# Redesigning a minibinder against a Xanthomonas nuclease

The starting design is a 91-residue helical minibinder that sets its first two helices, and the loop between them, against the putative pre-16S rRNA nuclease of Xanthomonas campestris pv. campestris. All structures and binding effects here are computed, not measured.

Target: MPEAGAIRPDATVLGFDVGSRRIGVAVGTALGAGARAVAVINVHANGPDWVALDRVHKEWRPAGLVVGDPLTLDDKDQPARKRAHAFARELRERYALPVVLIDERSSSVEAAQRFARERADGRKRRRDADTLDAMAAAVIVERWLSAPEQATLLP

Starting binder: MSEQSYFLDVVLDYDYNDKLPQFVEVAIKEAKEELRRIRSRRLRRQLRELIRDMREWLDRNRDIDGDDPEAVREFHALMRRFRRIHEEAEQ

Binder Y6, F7, V10, F23 and V26 cover the target helix spanning S108 to A120. Binder D15 pairs with target R21 and R22, binder D18 with target R83, and binder K19 with target D17 and E104. A later binder loop reaches target D74, Q78 and P79.

Each trial modifies the working design, meaning the best so far.

## Trial 1: Y6E and N17S

The predicted verdict on Y6E with N17S is detrimental. Binder E6 gains a salt bridge to target R119 but loses the ring's packing on target A120, possibly a poor exchange. Binder position 17 only grazes the target either way.

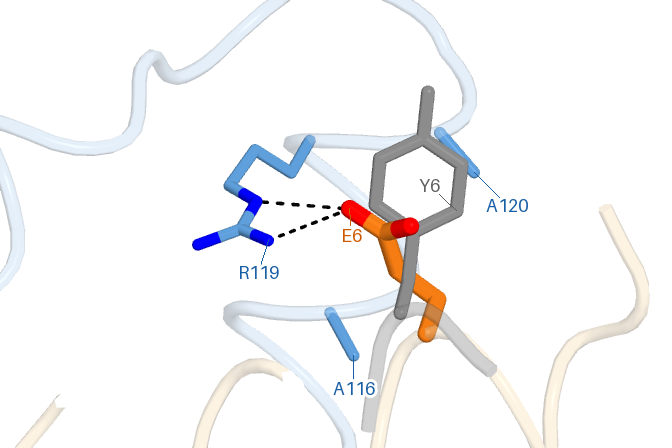
Y6E beside target A116, R119 and A120, with the old side chain gray, the new one orange and target residues blue. Dashes in these pictures mark polar contacts in a single prediction; a bond that most other predictions lack is treated as absent in the text.

## Trial 2: V10L and Y16Q

V10L with Y16Q is worth a look, because it improves predicted binding. Leucine trades target A116 for L132, keeping A112 and F115. Binder Y16 has no stable contact, whereas Q16 hydrogen-bonds to target D133 and the backbone of S20, R21 and R22. An amide both donates and accepts hydrogen bonds, which probably suits this loop. Both substitutions carry forward.

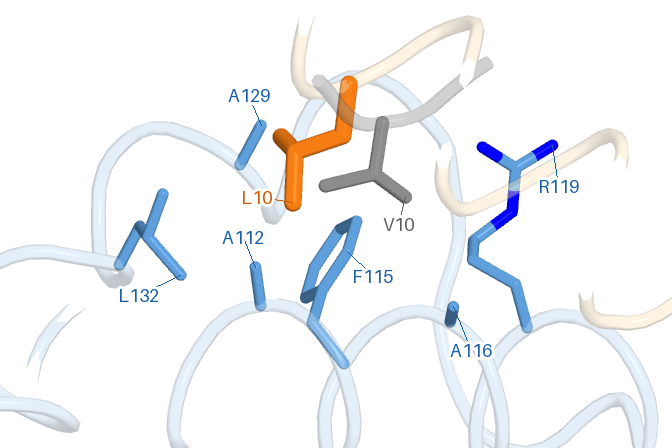
V10L among target A112, F115, A116 and L132.

## Trial 3: D9E and D63Y

The modelled affinity with D9E and D63Y roughly equals that of the working design. The longer binder E9 reaches target R119 and R126, while binder Y63 trades target P79 for L71 and a hydrogen bond to D74. Binder E3 loses its bridge to target R117, perhaps offsetting these gains. Neither substitution is kept.

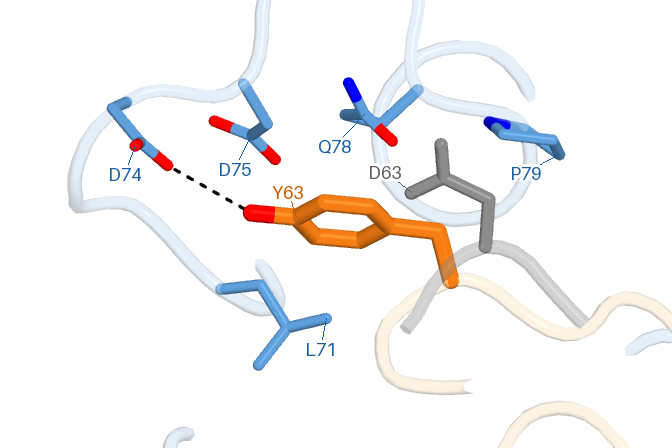
D63Y near target L71, D74, Q78 and P79.

## Trial 4: Q22H and V26I

Q22H with V26I weakens predicted binding. Histidine shifts from target S106 and S108 to P70 and R105, while isoleucine stays on target V109. Binder K19 loses its salt bridge to target E104, so the cost may be indirect.

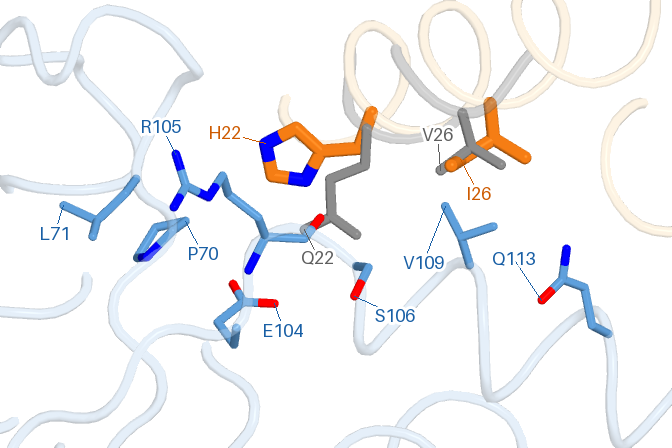
Q22H and V26I near target P70, R105, S106 and V109.

## Trial 5: D15Y and V26L

Predicted affinity for D15Y with V26L drops sharply. The variant cannot be placed reliably, so its contacts are unknown. Removing the charge that pairs with target R21 and R22 is a plausible cause, though the change facing target V109 may contribute.

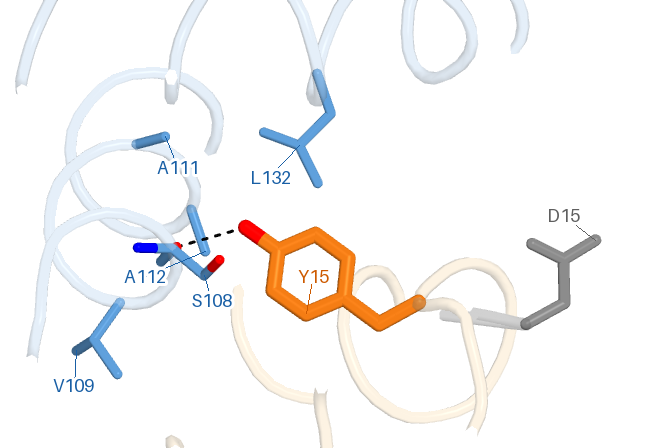
D15Y with the old binder overlaid on the new pose, near target S108, V109, A112 and L132.

## Trial 6: Y6E and Q16S

Y6E with Q16S is computed to be strongly detrimental. Binder E6 keeps the tyrosine's packing partners and pairs with target R119. Serine, however, appears too short to reproduce glutamine's hydrogen bonds to the target loop.

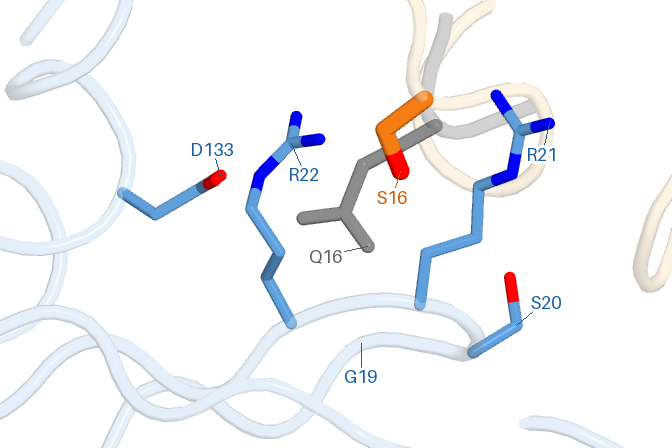
Q16S beside target G19 through R22 and D133.

## Trial 7: D18Y and K19Y

D18Y with K19Y deserves a look, because it greatly impairs predicted binding. The salt bridges to target R83, D17 and E104 disappear. Binder Y18 finds the backbone of target V18 and G19, and binder Y19 rests on target L73, but neutral rings seem poor replacements for paired charges.

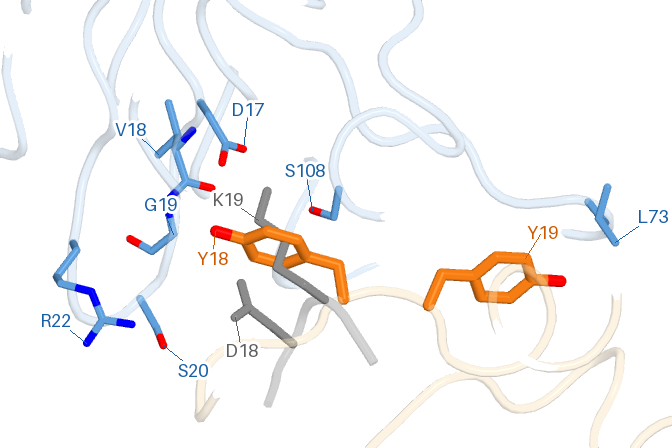
D18Y and K19Y near target D17, V18, G19 and L73.

## Trial 8: Q16N and D63T

The expected affinity with Q16N and D63T trails that of the working design. Asparagine keeps glutamine's hydrogen bonds but stops packing against target R21 and R22, suggesting that length matters too. Threonine also gives up packing against target Q78 and P79.

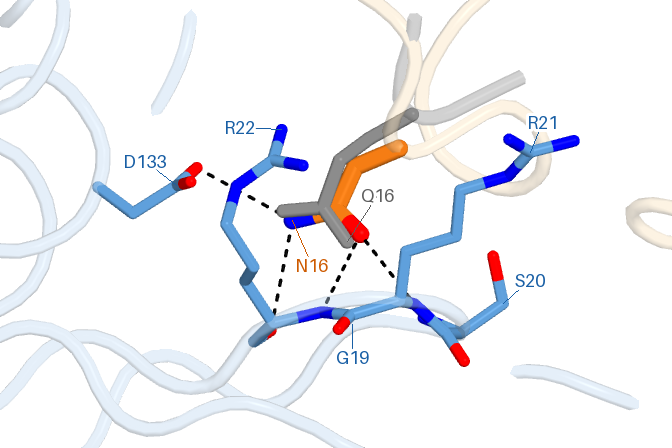
Q16N beside target G19 through R22 and D133.

## Trial 9: L10V and H76Q

L10V with H76Q weakens modelled binding. Valine returns to target A116 and loses L132. Binder position 76 has no lasting contact in either form, so leucine's longer reach is the likelier explanation.

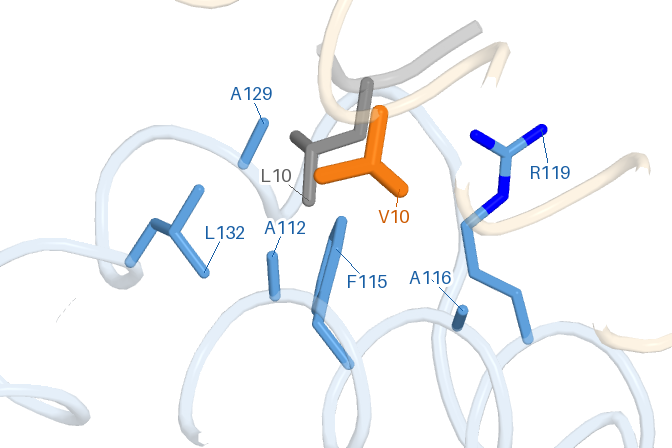
L10V among target A112, F115, A116 and L132.

## Trial 10: Y6W and E30N

Predicted affinity for Y6W with E30N falls steeply. Tryptophan covers the same target residues as tyrosine, while binder N30 loses glutamate's hydrogen bond to target Q113. These contacts don't readily explain so large a drop.

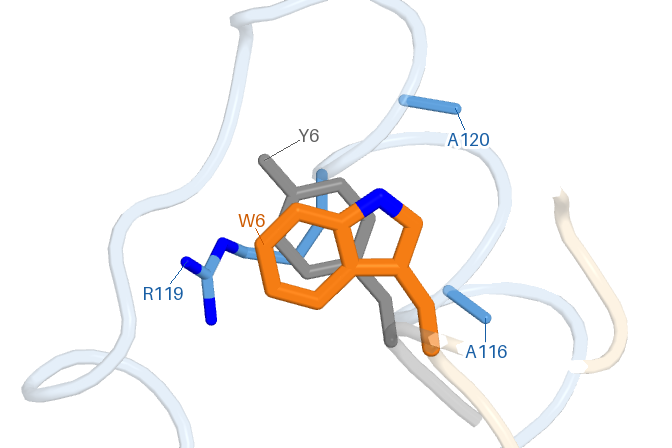
Y6W against target A116, R119 and A120.

## Trial 11: K19Q and F23W

The computed verdict on K19Q with F23W is strongly detrimental. Glutamine replaces the salt bridges to target D17 and E104 with a hydrogen bond to S108. Tryptophan keeps target S108 but loses V109 and A112. Lost charge pairing and poorer packing could both matter.

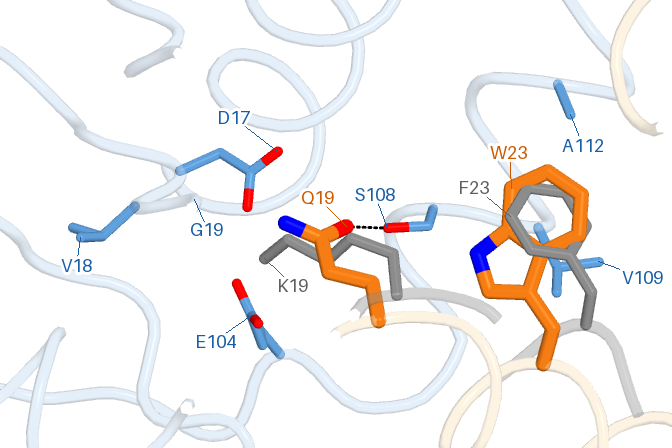
K19Q and F23W near target D17, E104, S108, V109 and A112.

## Trial 12: Q16Y and R62Q

Q16Y with R62Q merits attention, because it impairs predicted binding. The restored tyrosine abandons the target loop's hydrogen bonds and merely brushes target S108, A112 and L132. Binder position 62 stays marginal, which points toward the loss of Q16.

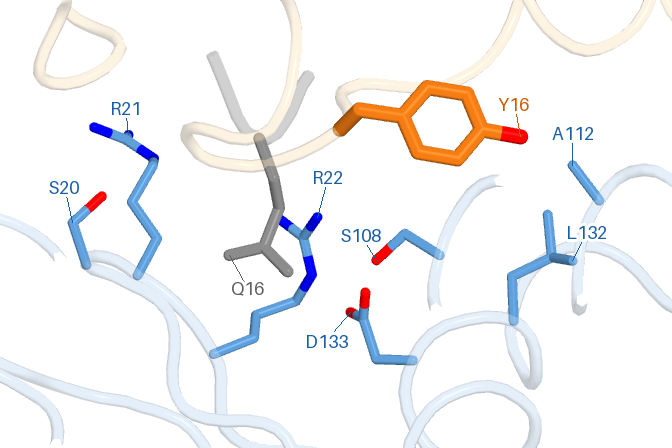
Q16Y with target S20 through R22, S108, A112 and L132.

## Trial 13: Y6E and Y14F

The predicted affinity with Y6E and Y14F falls far below that of the working design. Binder E6 again pairs with target R119. Binder F14 still rests on target L132 but lacks the hydroxyl that bonds to target D133. Either substitution could be responsible.

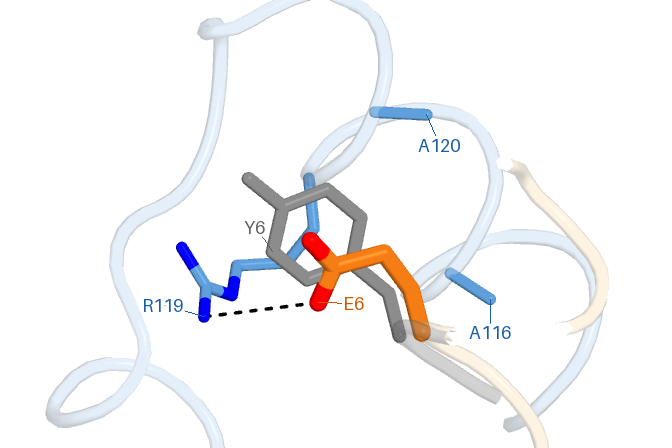
Y6E beside target A116, R119 and A120.

## Trial 14: M1V, Y14N and Q16S

Together, M1V, Y14N and Q16S greatly weaken computed binding. Binder N14 loses the bond to target D133, and binder S16 holds D133 but releases the target loop's backbone. Binder position 1 remains peripheral, so the thinner polar network is the likely cause.

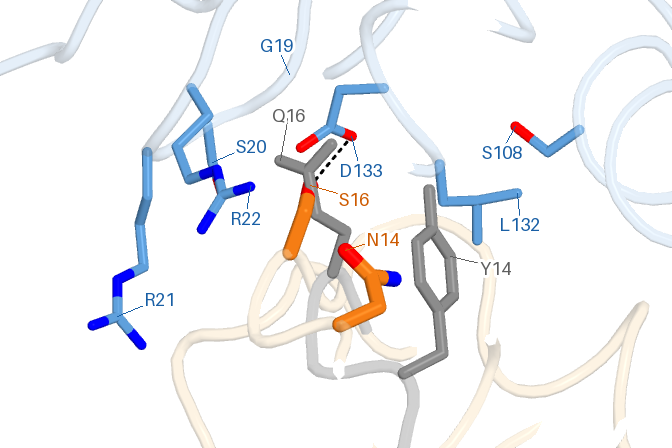
Q16S and Y14N near target G19 through R22, L132 and D133.

## Trial 15: L10A and Q22R

Predicted affinity for L10A with Q22R goes down. Alanine retains target F115 but loses A112 and L132. Arginine swaps contacts with target S106 and S108 for a salt bridge to E104, which apparently does not make up for the lost packing.

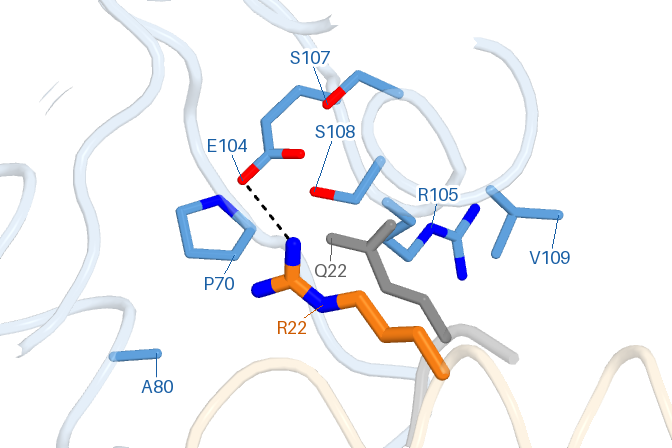
Q22R near target E104, R105 and S108.

## Trial 16: D9E and V26F

The predicted verdict on D9E with V26F is beneficial. Binder E9 bridges target R119 and R126, where D9 makes no stable contact. Phenylalanine extends valine's packing on target V109 to Q113. D9E brings no net gain alongside D63Y in trial 3, hinting that the ring helps, though neither is tested alone. Both carry forward.

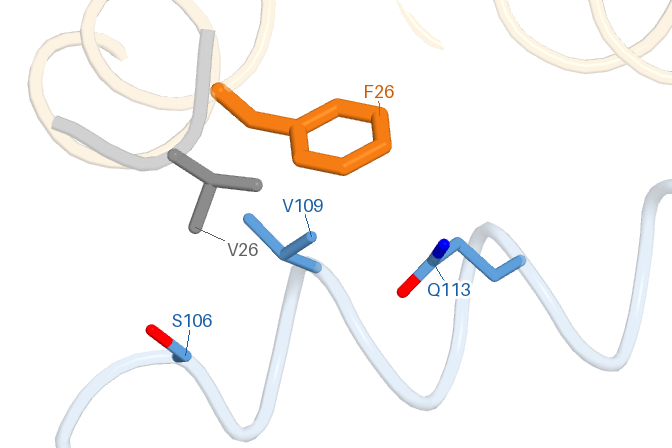
V26F near target S106, V109 and Q113.

## Trial 17: Q22S, L35A and D63Y

Q22S with L35A and D63Y is worth examining, because it improves predicted binding. Serine largely withdraws from target V109, and binder position 35 stays off the interface. Where binder D63 only skims the target, Y63 packs against target T72 and Q78 and hydrogen-bonds to D74. That may explain the gain, but trial 3 suggests it depends on context. All three are kept.

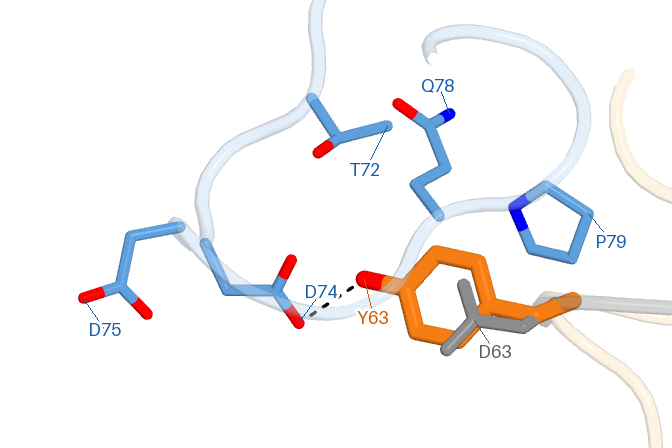
D63Y near target T72, D74 and Q78.

## The resulting design

The best design comes from trial 17 and is predicted to bind far better than the start. It carries D9E, V10L, Y16Q, Q22S, V26F, L35A and D63Y.

Final binder: MSEQSYFLELVLDYDQNDKLPSFVEFAIKEAKEEARRIRSRRLRRQLRELIRDMREWLDRNRYIDGDDPEAVREFHALMRRFRRIHEEAEQ

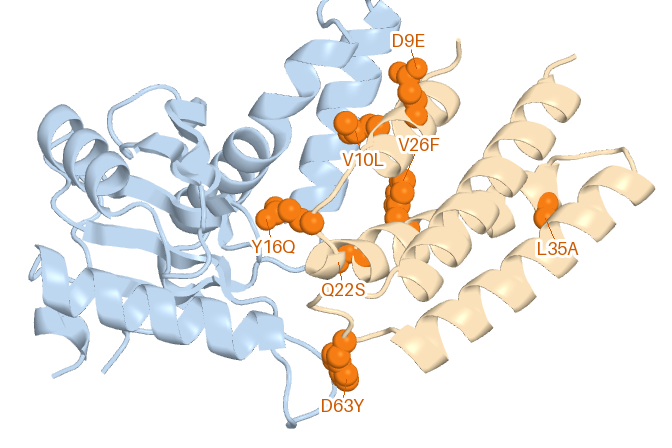
The final complex, with the target pale blue, the binder pale orange and side chains that differ from the start as orange spheres.

## What this target wants

Since substitutions come in groups, preferences at single positions are inferences. Along the target helix and nearby L132, the predictions favor fitted hydrophobic packing from binder Y6, L10, F23 and F26. Around target G19 through R22 and D133, they favor the long amide of binder Q16 and the hydroxyl of binder Y14. Binder Y63 can add packing and a hydrogen bond near target D74.

They also favor complementary charges: acids at binder 9, 13, 15 and 18 facing target arginines, and lysine at binder 19 facing target D17 and E104.

On the binder, they argue against shrinking L10, replacing Y14 or Q16, neutralizing D15, D18 or K19, and placing glutamate at 6, tryptophan at 6 or 23, or histidine or arginine at 22. A new salt bridge does not by itself ensure better predicted binding.